# Designing a nanobody against an acyl carrier protein

Our target is an acyl carrier protein from Bacteroidia.

Target sequence: MITLNEFVAKFASEFDETPVEKFTPSTVYKELDEWGSLTALSIISMIDEEFDKFLTGADLRSVSTIEELYGLIQTK

Starting nanobody, numbered sequentially along the chain: QVQLVESGGGLVQAGGSLRLSCGASGTISNIFSRGWYRQASGKQRELVASIYDEGDIDYADSVKGRFTISRDNAKNTVYLQMNSLKPEDTAVYYCKAMQPSGRSLLIYWGQGTQVTVSS

Computed backbone of the complex, before any changes:
Amino acid sequence: MITLNEFVAKFASEFDETPVEKFTPSTVYKELDEWGSLTALSIISMIDEEFDKFLTGADLRSVSTIEELYGLIQTK
Amino acid sequence: QVQLVESGGGLVQAGGSLRLSCGASGTISNIFSRGWYRQASGKQRELVASIYDEGDIDYADSVKGRFTISRDNAKNTVYLQMNSLKPEDTAVYYCKAMQPSGRSLLIYWGQGTQVTVSS
Repeated sequence: MITLNEFVAKFASEFDETPVEKFTPSTVYKELDEWGSLTALSIISMIDEEFDKFLTGADLRSVSTIEELYGLIQTK
Repeated sequence: QVQLVESGGGLVQAGGSLRLSCGASGTISNIFSRGWYRQASGKQRELVASIYDEGDIDYADSVKGRFTISRDNAKNTVYLQMNSLKPEDTAVYYCKAMQPSGRSLLIYWGQGTQVTVSS
């Protein structure tokens, strides 16, 4: 299983216009300007690919930060 | 149900040290992470240090080499040793814990403890 820091990097890679410096474990991803339905789908797809786990839009809305999302993945 | 209680905050001169403690009450098992966040006046809350279930530790760049996070699982307590304190470290420090529960993640915050570093 990849580490939190590796997950943060993979999360950041799904964004095209957001500088990598904006991504830390404490980033509130729903507040990023680029956050929207397309990036949400990209994140769901990346999580399926990396962890073999299916998350929903509701899952993404239930937490706020990247580290919280990483922890949520562990519950699935 | 978990309640987090911080202690150890206060006023200290620059260059000094403080040790924060965060105890948990209630049933606390299967904790994914425990950590410390801080919020200076007018700023966003930021991660200071976290320790994860498997022992991995993450520090903010601004505190590396000066702060050390540790835990005592028998006492359900996490500590933050803060050395070489600077006025820039002045903030309310919050304890955070994340616990998987079924298909959900439970997130707990303490009420915070003030740390003030004077010159």

Every structure and binding outcome you will meet here is computed, and none is measured.

## 1. F32Q + D58Q + S104M + L105I

We begin with F32Q + D58Q + S104M + L105I, spread over the binder's three CDR loops. The starting design has no reliable placement on the target, so we cannot say what the old residues touch.

In this mutant, predicted binding is about preserved, and the start remains the running best. The variant does find a position. Its Gln32 hydrogen-bonds to the backbone of target Gly71, and its Gln58 to target Asn5. Ile105 rests against the target's Gly71 and Leu72, while Met104 only grazes the surface. Why these contacts bring no gain is unclear.

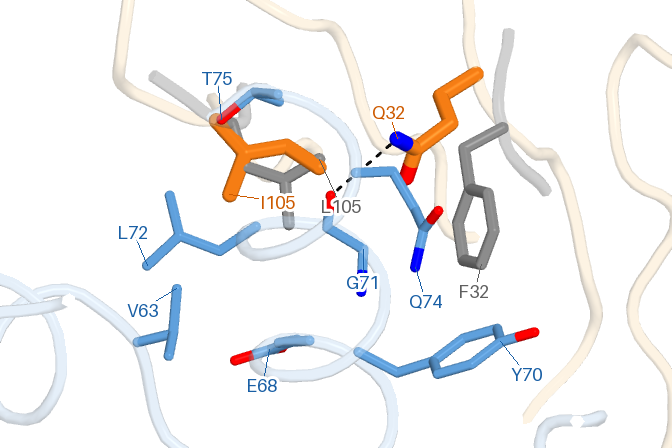
L105I and F32Q near target Gly71, Leu72 and Thr75, with old side chains gray, new ones orange and target residues blue. These views use one predicted model apiece and draw its polar contacts as dashes; the text follows the consensus of the predictions, so the two can differ.

## 2. Y52F

Y52F removes the hydroxyl from the binder's Tyr52 in CDR2, which has no known partners.

It leaves the nanobody a weaker binder in the prediction. Phe52 cannot be placed reliably either, so we have no contacts to explain the loss, and we keep tyrosine.

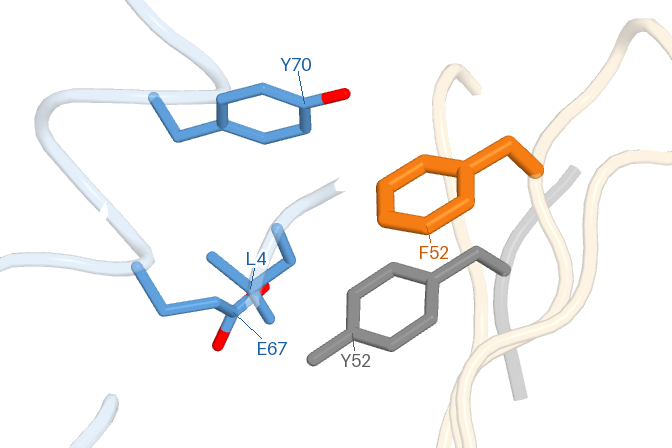
Y52F with target Leu4, Glu67 and Tyr70.

## 3. P100A + R103E

Now to CDR3, where P100A + R103E removes a proline ring and reverses a charge. Again, we have no trustworthy contacts for the old residues.

The computed binding call is no real change. The variant still has no settled position, so it tells us little about either site, and we stay with the start.

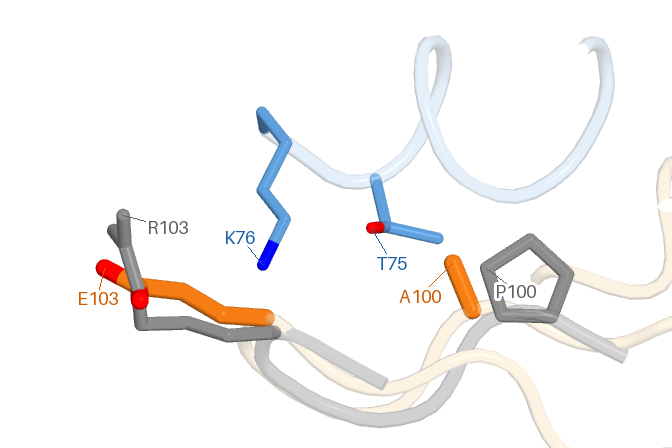
R103E and P100A with target Thr75 and Lys76.

## 4. L105Y

L105Y puts an aromatic ring in place of the binder's Leu105 in CDR3, whose neighbors on the target are still uncertain.

With it, predicted binding comes out weaker than for the running best. Tyrosine may be too bulky here, but without a dependable complex that is a guess. Leucine stays.

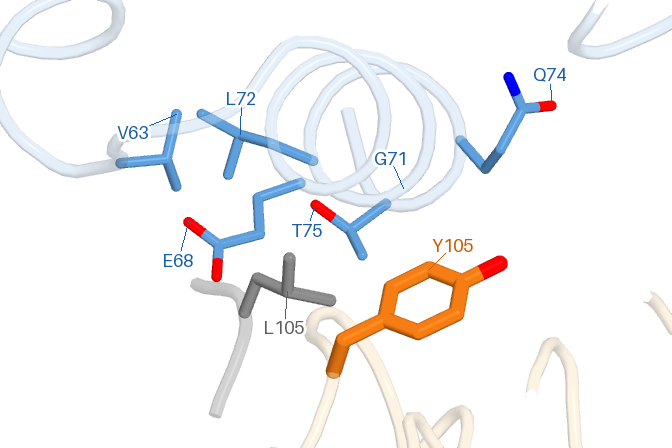
L105Y with target Glu68, Gly71 and Leu72.

## 5. Y52W

Y52W enlarges the ring of the binder's Tyr52, for which we still have no contacts.

It yields a binder predicted to grip the target more firmly, and this becomes the running best. We now have a credible complex, with Trp52 lying against the target's Leu4, Glu67, Tyr70 and Gly71. Glycine has no side chain, so it leaves an open patch on the target's helix. The broad indole probably covers that area better than the single ring of tyrosine or phenylalanine.

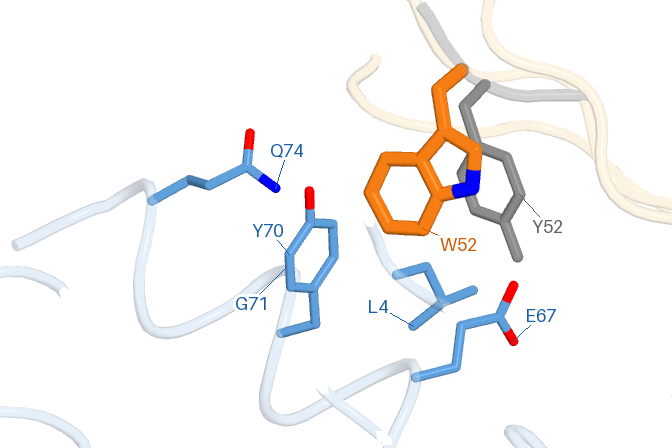
Y52W with target Leu4, Glu67, Tyr70, Gly71 and Gln74.

## 6. F32H + D58Q + M98N + I107H

Consider F32H + D58Q + M98N + I107H. The binder's Phe32 sits against target Gly71, Gln74 and Thr75, and its Asp58 meets target Leu4 and hydrogen-bonds to Asn5. In CDR3, Met98 contacts the target's Glu67 and Glu68, and Ile107 leans on that same Glu68.

For this mutant, predicted binding is sharply diminished, and we discard it. The complex is no longer well defined. Trading three hydrophobic side chains for polar ones plausibly weakens the packing, though we cannot blame any single mutation.

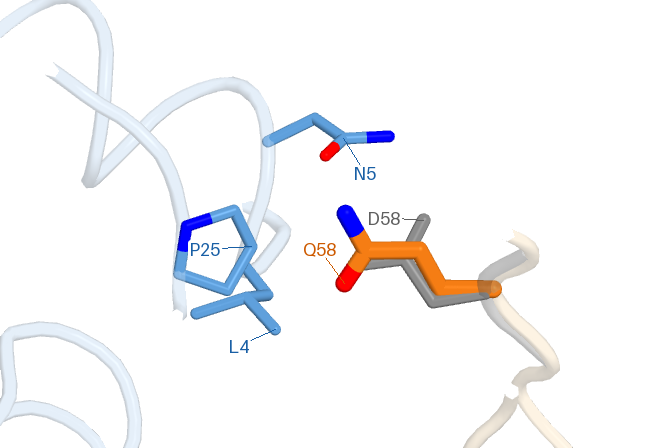
D58Q with target Leu4, Asn5 and Pro25, the variant laid onto the earlier design's pose.

## 7. W52G + D58E

W52G + D58E removes the binder's indole from target Leu4, Glu67, Tyr70 and Gly71, and lengthens the acid that reaches target Asn5.

The pair leaves us with a weaker predicted binder, so neither is kept. The variant loses its dependable placement. The missing tryptophan is the natural suspect, since glycine offers nothing to fill that space, but Glu58 may contribute too.

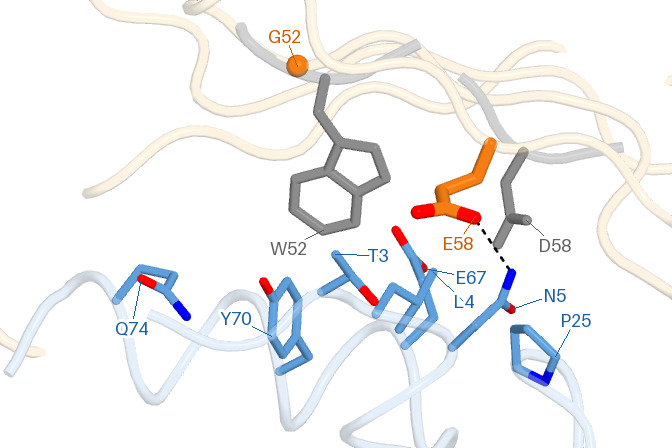
W52G and D58E with target Leu4, Asn5, Glu67 and Tyr70.

## 8. D58Y

D58Y replaces the binder's Asp58 in CDR2, which touches target Leu4 and hydrogen-bonds to Asn5.

The predicted binding call is a large gain, and we have a new running best. Tyr58 gives up the hydrogen bond, yet lies against the target's Leu4, Asn5 and Pro25. Meanwhile, framework Leu47 picks up target Glu67, and Trp52 loses touch with target Leu4. A leucine and a proline make a nonpolar surface, and covering it with a ring is probably worth more than one polar bond.

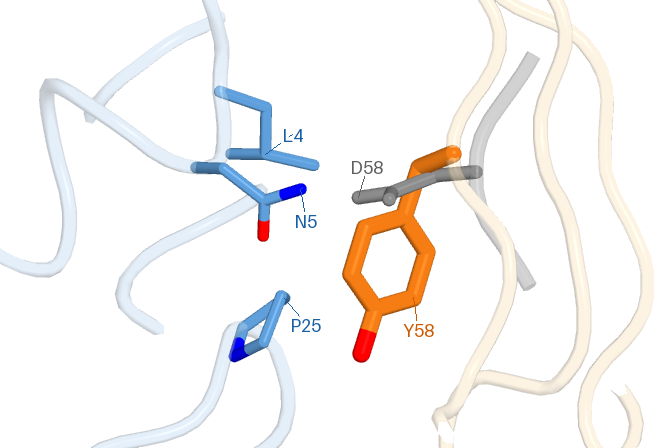
D58Y with target Leu4, Asn5 and Pro25.

## 9. F32I

In CDR1, F32I swaps a ring for a smaller, branched side chain. The binder's Phe32 currently rests on target Gln74 and Thr75.

With Ile32, computed binding comes out stronger than for the running best, so we carry it forward. The isoleucine settles against target Gly71. Notice the neighbors: the binder's Trp52 now reaches target Gln74, and its Pro100 reaches target Thr75. The smaller residue may let the surrounding loops close in on the helix.

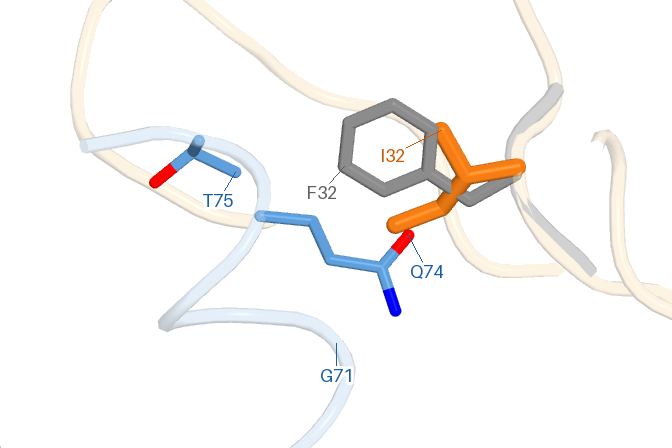
F32I with target Gly71, Gln74 and Thr75.

## 10. M98L + R103S

Next is M98L + R103S, both in CDR3. The binder's Met98 contacts target Glu67 and Glu68. Its Arg103 makes backbone hydrogen bonds to target Thr75 and Lys76, and lies against that lysine, positive charge beside positive charge.

The variant is expected to grip more firmly and becomes the running best. Ser103 keeps the backbone bonds and the lysine contact, Leu98 only brushes the glutamates, and Ile32 gains target Gln74. Relief of charge repulsion is a likely reason, although the two mutations are not tested separately.

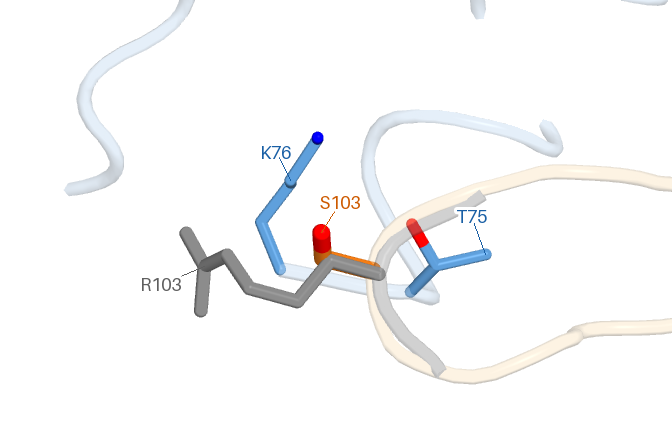
R103S with target Thr75 and Lys76.

## 11. D56L

D56L changes the binder's Asp56 in CDR2, which touches target Thr3 and hydrogen-bonds to the backbone of target Leu4.

The mutant's modelled binding is roughly preserved, and the running best stands. Leu56 skims the target's Met1, Ile2, Thr3 and Tyr70, while contacts from Ile32 and Trp52 to the target thin out a little. Apparently the hydrogen bond is dispensable, or light nonpolar contact makes up for it.

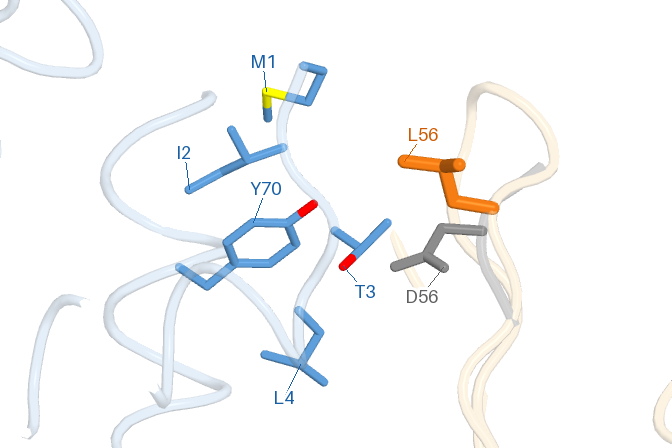
D56L with target Met1, Ile2, Thr3, Leu4 and Tyr70.

## 12. I28T + E54S + D56L + P100A

Now take I28T + E54S + D56L + P100A. The binder's Ile28 has no steady partner, and its Glu54 just grazes target Gln74. Asp56 holds target Thr3 and the Leu4 backbone, and Pro100 sits on target Thr75.

Together they leave the nanobody a stronger predicted binder, and all four go forward. Leu56 lies against target Met1 and Thr3, Ala100 keeps target Thr75, and neither Thr28 nor Ser54 makes lasting contact. Since D56L alone is neutral, the gain presumably needs at least one of the others. Shedding two acids might help against an acidic target, but the contacts do not settle it.

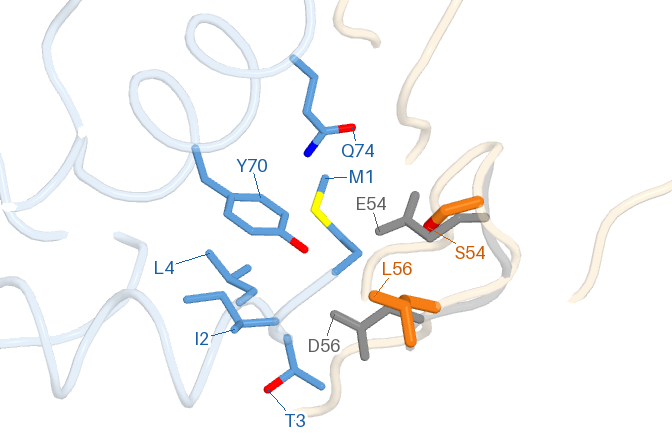
D56L and E54S with target Met1, Thr3, Leu4 and Gln74.

## 13. L56I + S103G

L56I + S103G reshapes the binder's Leu56, which touches target Met1 and Thr3, and trims Ser103, which contacts target Lys76 and bonds through the backbone to it and Thr75.

The computed call is essentially no change, so we keep the running best. Ile56 has the same partners as leucine. Gly103 loses the packing against the lysine but retains the hydrogen bonds, suggesting that the backbone does the useful work here.

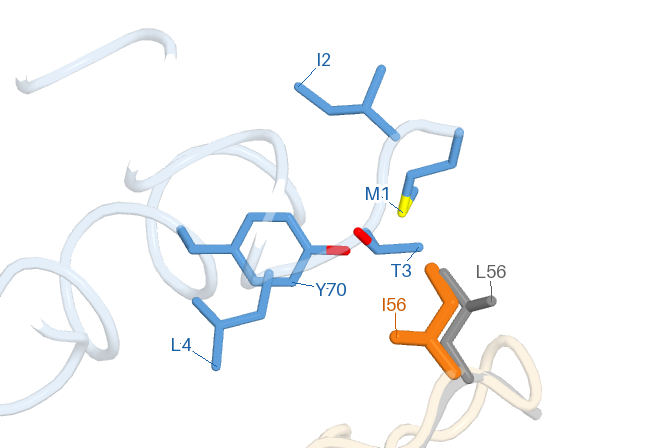
L56I with target Met1, Thr3 and Tyr70.

## 14. I32Q + L98H + G102T + L105E

In I32Q + L98H + G102T + L105E, every position faces the target's last helix. The binder's Ile32 covers target Gly71, and Leu105 covers target Glu68, Gly71 and Leu72. More lightly, Leu98 meets target Glu67, Glu68 and Gly71, and Gly102 meets target Thr75.

Predicted binding comes out far weaker than for the running best, and the variant is dropped. It cannot be positioned with confidence. Glu105 would bring a negative charge beside target Glu68, and the helix would lose much of its hydrophobic cover. Both are plausible causes, and we cannot separate them.

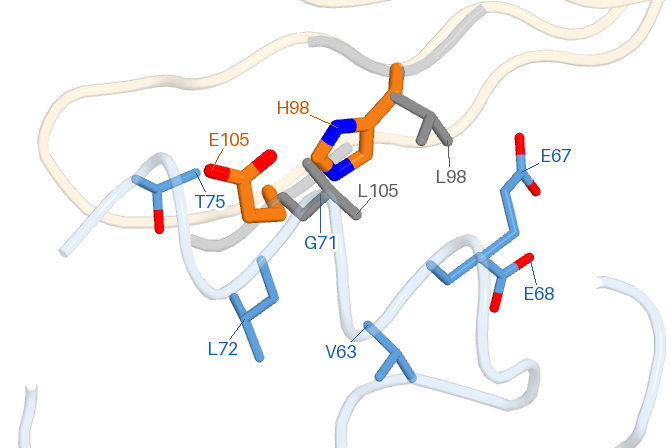
L105E and L98H with target Glu67, Glu68, Gly71 and Leu72, the variant laid onto the earlier design's pose.

## 15. I107N

I107N puts a polar amide in place of the binder's Ile107, which leans on target Glu68.

It yields a binder predicted to hold on less firmly, so isoleucine stays. Asn107 hardly reaches the glutamate, and the binder's Lys96 also stops packing against it. Remember that glutamate has a nonpolar stem. Isoleucine probably supports that stem and helps hold it beside the lysine.

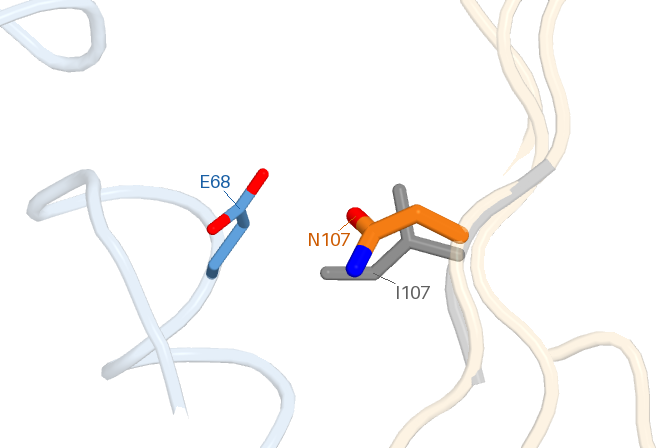
I107N with target Glu68.

## 16. W52M

W52M offers a flexible hydrophobic chain in place of the binder's Trp52, which now spans target Glu67, Tyr70, Gly71 and Gln74.

In this mutant, computed binding is diminished, and we retain tryptophan. Met52 keeps only target Tyr70, and the binder's Leu56 comes away from target Met1 and Thr3. So hydrophobicity alone seems insufficient, and the breadth of the indole probably matters.

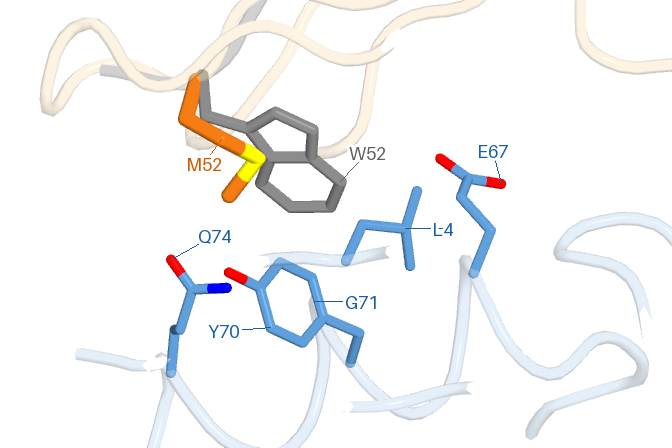
W52M with target Glu67, Tyr70, Gly71 and Gln74.

## 17. L56E

L56E brings an acid back to the binder's position 56, where leucine touches target Met1 and Thr3.

It leaves us an about equally good predicted binder, and the running best is unchanged. Glu56 contacts target Thr3 and hydrogen-bonds to the target's Leu4 backbone and to Tyr70. This site seems to accept either polar bonds or nonpolar contact.

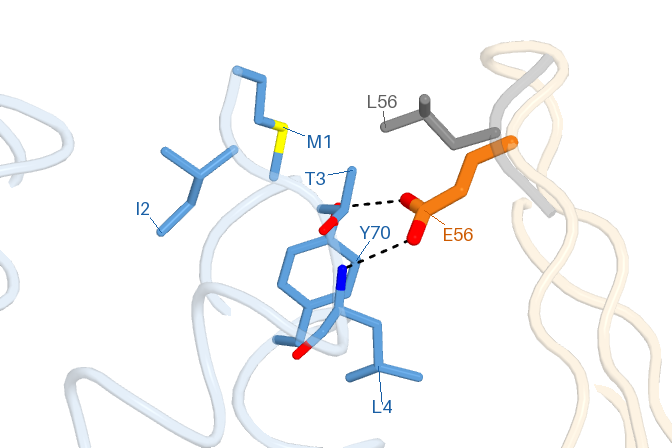
L56E with target Thr3, Leu4 and Tyr70.

## What this target wants

The best design overall is variant 12, which carries I28T + F32I + Y52W + E54S + D56L + D58Y + M98L + P100A + R103S. It has a confidently modelled interface and is predicted to bind far better than the start.

Its sequence: QVQLVESGGGLVQAGGSLRLSCGASGTTSNIISRGWYRQASGKQRELVASIWDSGLIYYADSVKGRFTISRDNAKNTVYLQMNSLKPEDTAVYYCKALQASGSSLLIYWGQGTQVTVSS

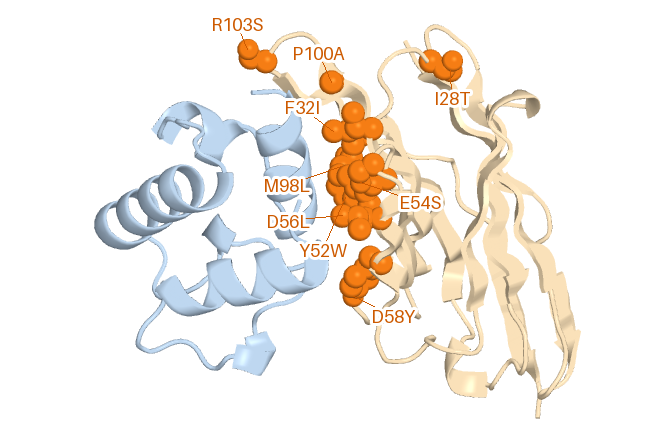
The final complex, with the target pale blue, the binder pale orange and side chains that differ from the start as orange spheres.

So what do the predictions favor? They favor two aromatic anchors in the binder's CDR2: Trp52 across the target helix at Tyr70 and Gly71, and Tyr58 over target Leu4, Asn5 and Pro25. They also favor aliphatic side chains along that helix, with Ile32 at target Gly71, Leu105 at target Gly71 and Leu72, and Ile107 at target Glu68.

Around this core, the binder's Lys96 forms salt bridges with target Glu67 and Glu68, Tyr37 hydrogen-bonds to that Glu67, and Leu47 meets target Pro25 and Ser26, though none of these is varied here. Binder position 103 appears to suit a small, neutral residue whose backbone bonds to target Thr75 and Lys76, while position 56 is permissive.

The predictions argue against shrinking Trp52, making the helix-facing hydrophobic residues polar and, more tentatively, placing like charges beside the target's Glu68 or Lys76.